# An antibody Fv against a DUF4258 domain-containing protein

Our starting design is an antibody Fv that sits against loops and helices of a bacterial DUF4258 domain-containing protein.

Target: MQKPVKPAAAAVRPAKTDKPPQPWKPADATDRIRKMARGDFDLLSGLHWEEQLEARNLIVGDLLYLLKNGFVYEPGVKSTRPHLYKYEMEYTTPNSHGRTVRVVLIPCASANTIKIVTIMWRDEAVISGSRR

Starting design: VH: EVQLQESGPSLVKPSQTLSLTCSVTGDSITSGYWSWIRKFPGNKLEYMGYISYDGDTYYHPSLKSRISITRDTSKNQHYLQLSSVTTEDTATYYCANWPAGYWGEGTLVTVSA VL: DIVLTQSPATLSVTPGDSVSLSCRASQSIYFWVHWYQQKSHESPRLLIKYLIQLKSGIPSRFSGSGSGTDFTLSINSVETEDFGMYFCQQTKSFPFTFGGGTKLEIK

Numbering runs sequentially along each chain. Light-chain Y30, F31 and W32 rest on the target helix bearing W49, E50 and E54. The target loop from D40 to L43 meets light-chain K49, Y50 and K55, along with heavy-chain W98 and P99. Heavy-chain Y33, Y53 and Y58 touch the target's N-terminal stretch.

Structures and outcomes alike are computed rather than measured, with each change in binding reflecting how a structure prediction model rates that candidate's interface. Every candidate is compared with its parent, the best design up to that point.

## CDR-H3 and the loop around target D42

Q: What happens with heavy-chain P to S at position 99?

A: The replacement is predicted to be advantageous, and this candidate becomes the parent. Proline lies against target F41 and D42, while serine only grazes these and D40. The pose shifts, heavy-chain Y33 meets target T113, and light-chain K49 gains a salt bridge to target D42. The benefit may come from this resettling more than from serine's own contacts.

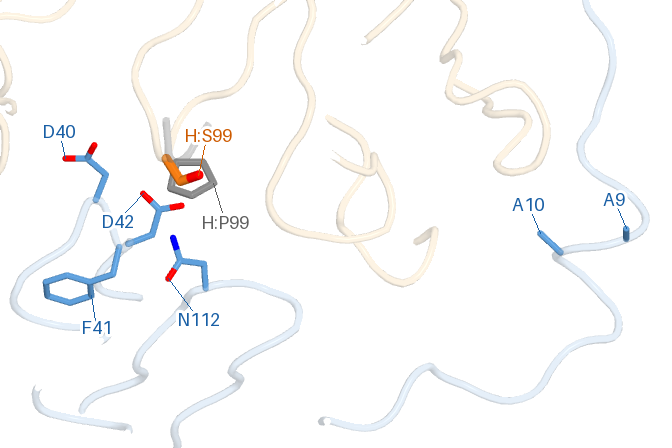
Heavy-chain P to S at position 99 near target D40, F41 and D42, with the old side chain gray, the new one orange and target residues blue. The close-ups each come from a single predicted structure, whose polar contacts are dashed; the description keeps to bonds found in a majority of the models.

Q: And heavy-chain S to E at position 99?

A: This is predicted to be damaging. Where serine merely brushes the loop, glutamate presses against target D42, and the pose moves. Repulsion between the two negative charges is the likely cause.

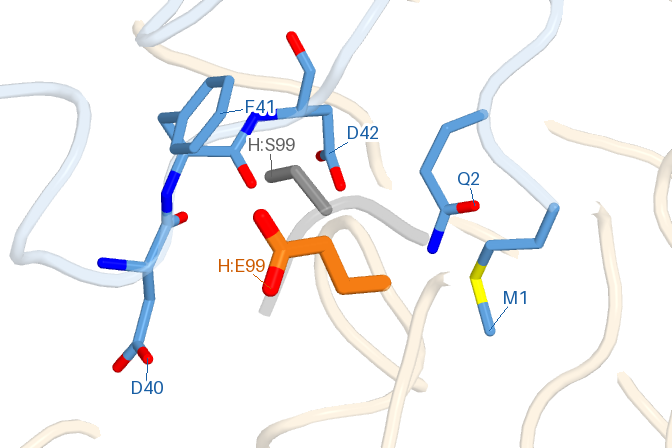
Heavy-chain S to E at position 99, with target D40, F41 and D42.

Q: What about heavy-chain W to R at position 98?

A: It is predicted to be strongly advantageous, and we carry it forward. Tryptophan hardly reaches target D42 in the parent, whereas arginine forms a salt bridge with it. Heavy-chain G32 also gains a backbone hydrogen bond with target S110. Giving the aspartate an oppositely charged partner plausibly explains much of the gain.

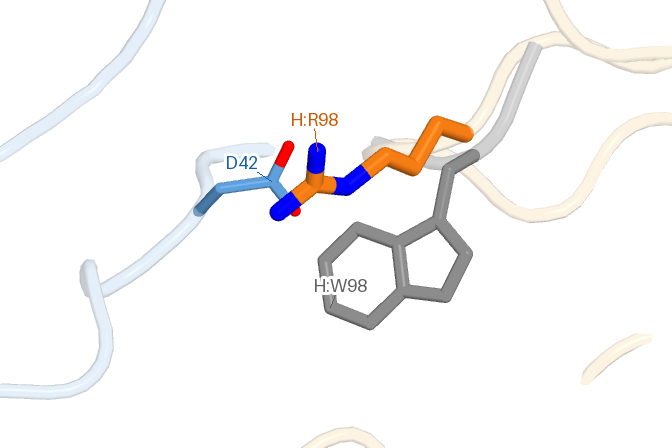
Heavy-chain W to R at position 98, with target D42.

## The light chain at the target helix

Q: How does light-chain F to K at position 31 fare?

A: It is predicted to be severely damaging. Phenylalanine nestles against target W49, E50 and V60, a largely hydrophobic patch that probably suits a ring better than a charge. The candidate cannot be placed reliably, so lysine's contacts are unknown.

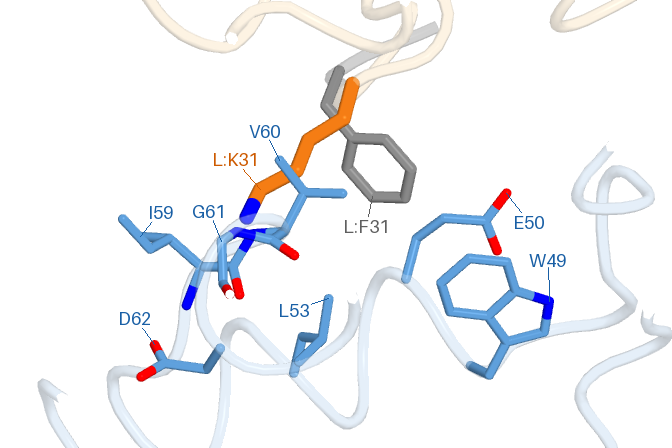
Light-chain F to K at position 31, overlaid on the parent's pose, with target W49, E50 and V60.

Q: Does light-chain K to R at position 92 make a difference?

A: The replacement is predicted to be tolerated, with no real gain, so the parent stays. Either side chain forms a salt bridge with target E50, which suggests that the charge is what counts. Light-chain W32 loses its packing against that glutamate at no apparent cost.

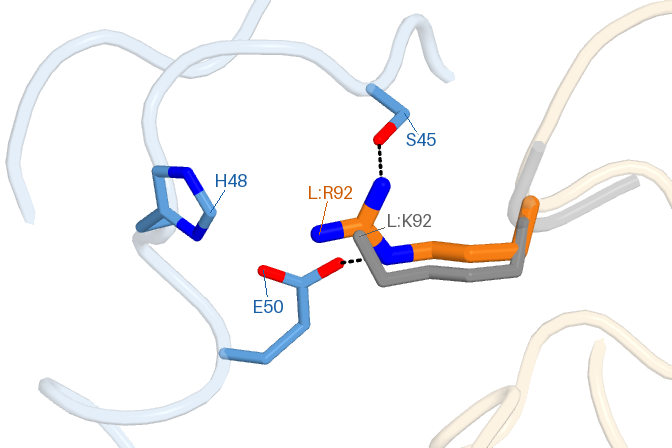
Light-chain K to R at position 92, with target S45, H48 and E50.

## Both chains at the acidic loop

Q: What if heavy-chain S to P at position 99 comes with light-chain K to L at position 55?

A: Together they are predicted to be highly damaging. Serine now rests against target F41 and D42, while proline only skims D42. Leucine loses lysine's salt bridge to target D40 and finds no stable contact. The pose shifts, and light-chain K92 gains a hydrogen bond to the backbone of target G46. Both replacements may contribute, but we cannot separate them.

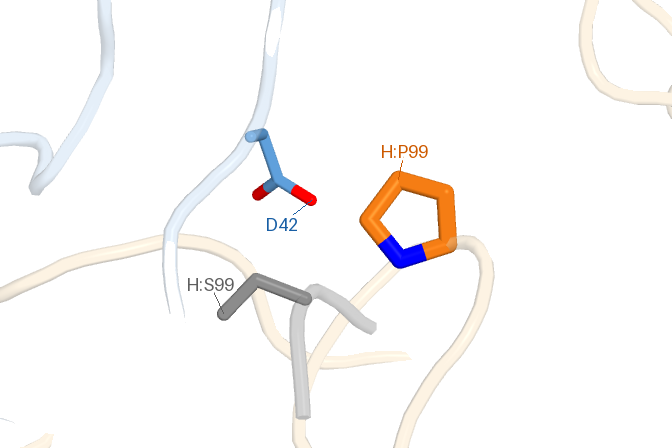
Heavy-chain S to P at position 99 beside target D42, with the parent overlaid on the new pose.

Q: How about heavy-chain S to K at position 99?

A: Lysine is predicted to be tolerated, leaving things about level, and serine is retained. Lysine keeps the contact with target F41 and exchanges D42 for N112, so a long, flexible side chain apparently fits. Heavy-chain D56 gains salt bridges to target K6 and R13, yet these bring no net benefit.

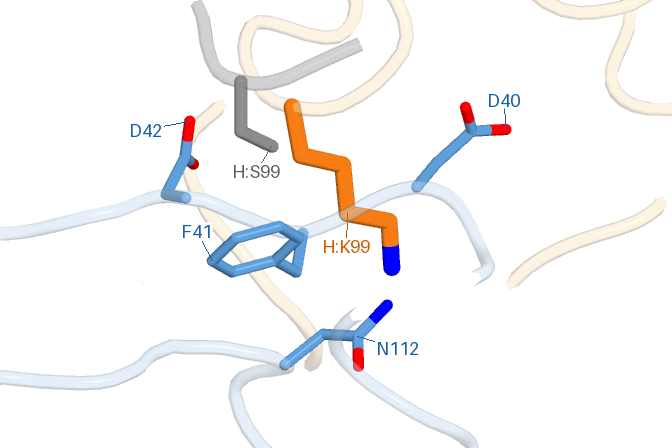
Heavy-chain S to K at position 99, with target F41, D42 and N112.

## Tyrosines around the interface

Q: What follows from light-chain Y to S at position 30?

A: The effect is predicted to be damaging. Tyrosine spreads across target E50, E51 and E54, while serine offers a hydrogen bond to E50 alone. That bond seems a poor exchange for broad coverage of the helix.

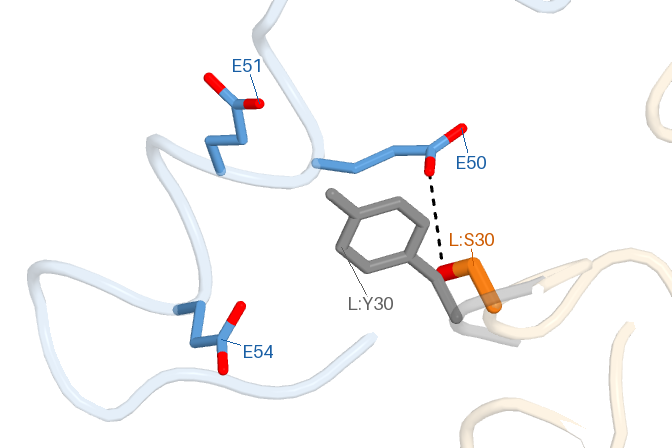
Light-chain Y to S at position 30, with target E50, E51 and E54.

Q: What of heavy-chain Y to D at position 53 together with light-chain K to S at position 92?

A: This pair is predicted to be damaging. Aspartate trades tyrosine's packing against target S110 and A111 for a salt bridge with R81. Serine gives up lysine's bridge to target E50 and just brushes S45. As the pose shifts, heavy-chain G32 and Y33 lose their contacts with target S110 and T113, and light-chain K49 loses its bridge to target D42. The losses appear to outweigh the new bridge, though neither replacement can be blamed alone.

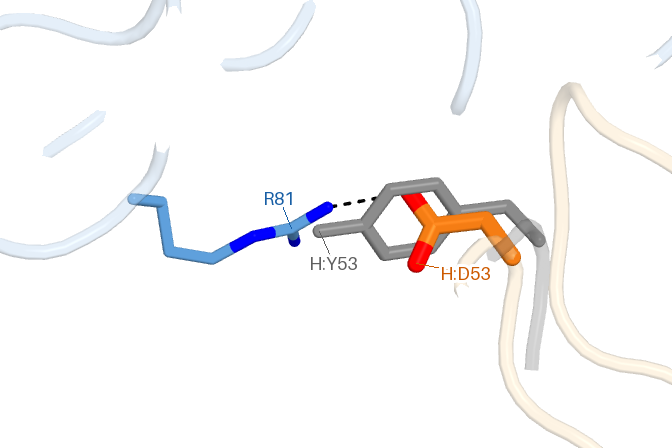
Heavy-chain Y to D at position 53 beside target R81, with the parent overlaid on the new pose.

Q: Where does light-chain Y to L at position 30 leave us?

A: Leucine is predicted to be damaging. It keeps tyrosine's contact with target E50 but misses E51 and E54. As with serine, the trouble may be insufficient reach along the helix.

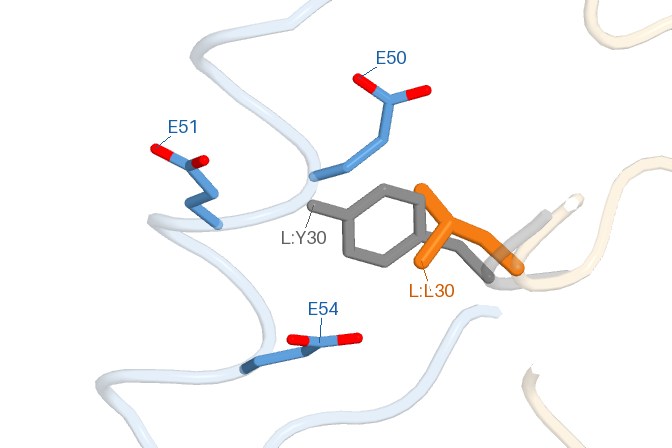
Light-chain Y to L at position 30, with target E50, E51 and E54.

Q: What would you expect from light-chain Y to R at position 50?

A: It is predicted to be very damaging. Tyrosine lies against target L43 and L64 and hydrogen-bonds to the L43 backbone, while arginine keeps only the L43 packing. Light-chain K49 also loses its bridge to target D42, although light-chain K92 gains a hydrogen bond to the target G46 backbone. A ring tipped with a hydroxyl probably suits this site because it serves both the leucines and the backbone.

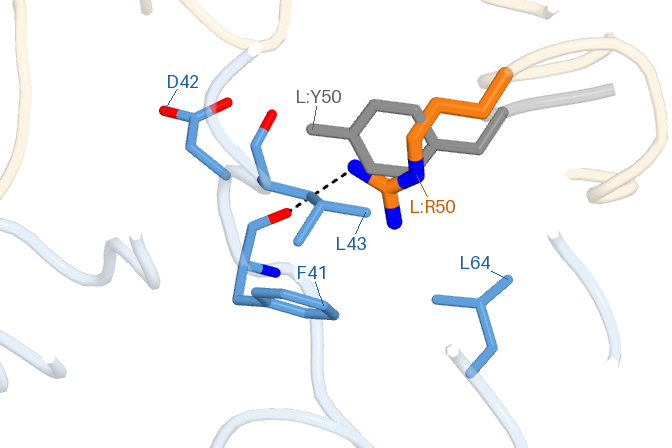
Light-chain Y to R at position 50, with target D42, L43 and L64.

Q: What comes of heavy-chain Y to F at position 33 plus heavy-chain A to S at position 100?

A: The combination is predicted to be advantageous, and both replacements pass into the parent. Phenylalanine keeps tyrosine's contact with target T113 and adds D42. Serine sits against target D40 just as alanine does. One site loses a hydroxyl and the other gains one, and we cannot tell which matters.

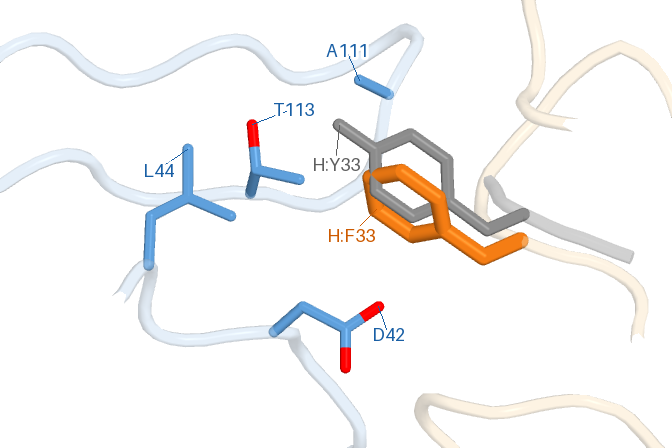
Heavy-chain Y to F at position 33, with target D42 and T113.

## The light chain and the charged helix surfaces

Q: In this parent, what does light-chain K to R at position 92 do?

A: Again it is predicted to be tolerated, with little change, and it is not kept. Arginine preserves the salt bridge to target E50, while the backbone hydrogen bond to target S45 disappears. The charge pair seems the more important contact.

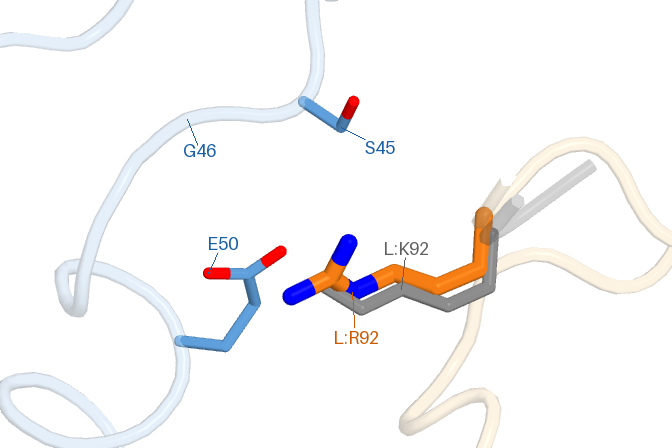
Light-chain K to R at position 92, with target S45, G46 and E50.

Q: And light-chain Q to E at position 53?

A: Glutamate is predicted to be tolerated but no better, so the parent stands. Both residues touch target L64, and glutamate adds a salt bridge to K68 in a shifted pose. The bridge may only repay the cost of drawing the charges away from water.

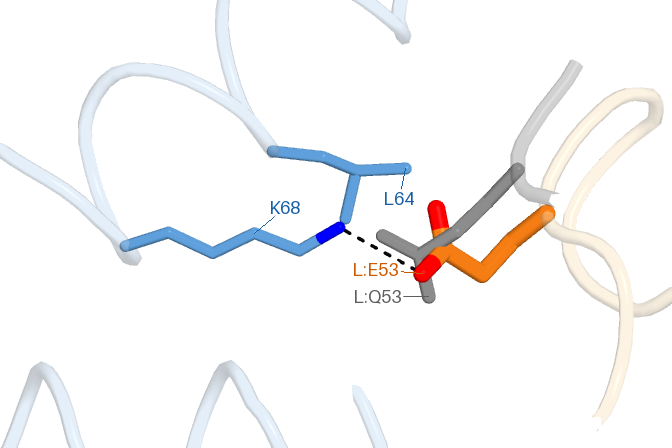
Light-chain Q to E at position 53, with target L64 and K68.

Q: How does light-chain Y to R at position 30 compare?

A: This is predicted to be tolerated, roughly matching the parent, which keeps its tyrosine. Arginine gives up the packing and hydrogen bond at target E51 but still lies along E50 and E54, forming salt bridges with both. The pose shifts, heavy-chain Y53 gains target S110, and heavy-chain F33 loses target D42. Unlike serine and leucine, arginine reaches target E54, which may explain why it can stand in.

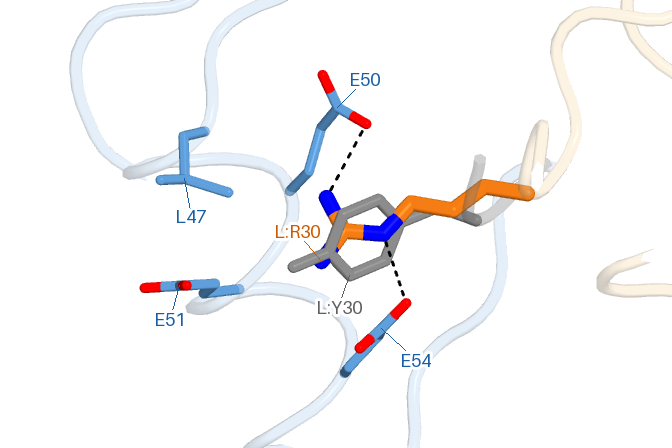
Light-chain Y to R at position 30, with target E50, E51 and E54.

## Along the target from F41 to E50

Q: What happens with heavy-chain S to F at position 99?

A: The replacement is predicted to be damaging. Contact moves from target F41 to D42 and the pose changes. Light-chain I52 gains target L64, but light-chain Y30 loses its hydrogen bond to target E51 and light-chain K92 its bridge to target E50. A rigid, bulky ring here may disturb the light chain's fit on the helix.

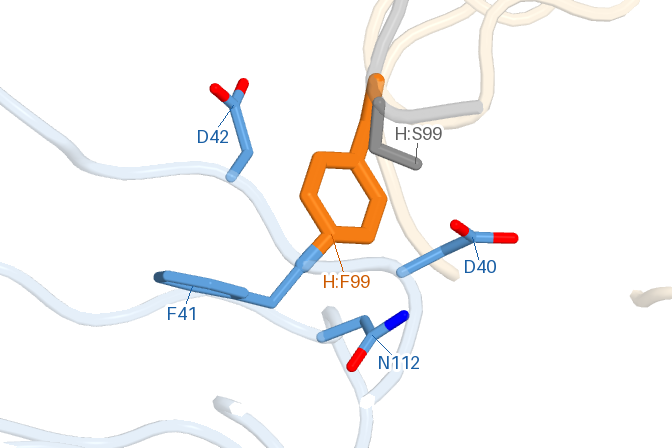
Heavy-chain S to F at position 99, with target F41 and D42.

Q: What about light-chain W to R at position 32?

A: Arginine here is predicted to be damaging. Tryptophan covers target L43, L44, S45, W49 and E50, and hydrogen-bonds to E50. Arginine bonds to the L43 and L44 backbone and forms a salt bridge with E50, but packs only against S45. In the shifted pose, heavy-chain Y53 gains target S110 and light-chain F31 gains target L43, while light-chain Q53 loses target L64 and light-chain K92 its bridge to target E50. The new polar contacts apparently cannot make up for the broad indole surface.

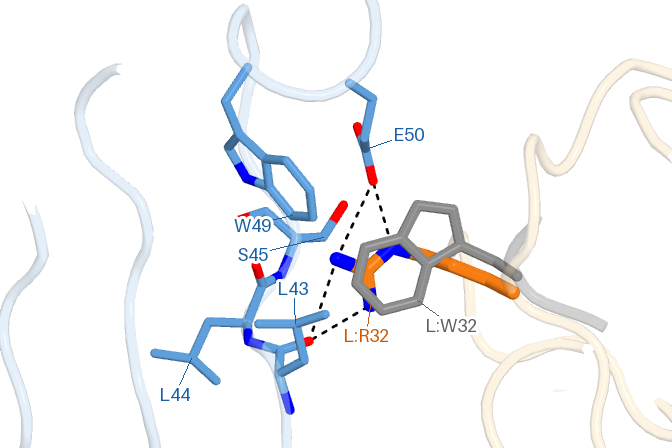
Light-chain W to R at position 32, with target L43, L44, S45, W49 and E50.

## The interface as a whole

The best design carries four heavy-chain replacements: Y to F at position 33, W to R at position 98, P to S at position 99 and A to S at position 100. Its interface is confidently modelled, and it is predicted to bind far better than the starting design.

Final design: VH: EVQLQESGPSLVKPSQTLSLTCSVTGDSITSGFWSWIRKFPGNKLEYMGYISYDGDTYYHPSLKSRISITRDTSKNQHYLQLSSVTTEDTATYYCANRSSGYWGEGTLVTVSA VL: DIVLTQSPATLSVTPGDSVSLSCRASQSIYFWVHWYQQKSHESPRLLIKYLIQLKSGIPSRFSGSGSGTDFTLSINSVETEDFGMYFCQQTKSFPFTFGGGTKLEIK

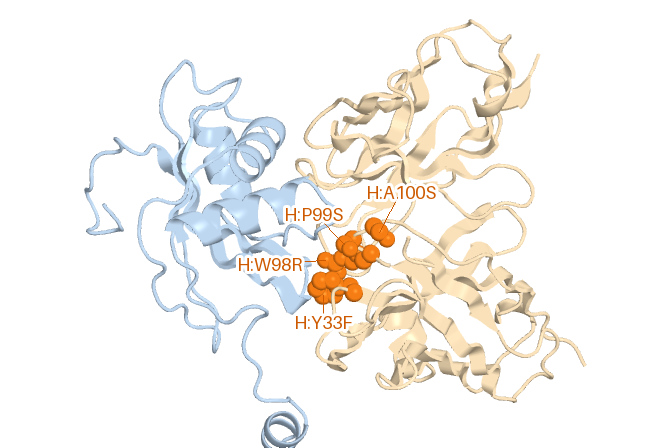
The final complex, with the target pale blue, the binder pale orange and side chains that differ from the start as orange spheres.

So what does this target want? The predictions favor positive charges facing its acidic residues: heavy-chain R98 and light-chain K49 at target D42, light-chain K55 at target D40, and lysine or arginine at light-chain position 92 for target E50. The evidence is most direct for heavy-chain R98.

They also favor aromatic rings at light-chain F31, W32 and Y50, over target L43, W49 and V60. Light-chain position 30 does best with tyrosine or arginine, long enough to span target E50 to E54. Heavy-chain position 99 suits serine and accepts lysine, while heavy-chain F33 and S100 are favored as a pair.

The predictions argue against proline, glutamate or phenylalanine at heavy-chain position 99, against shorter side chains at light-chain position 30, and against trading the rings at light-chain positions 31, 32 and 50 for positive charges, even when a new salt bridge results.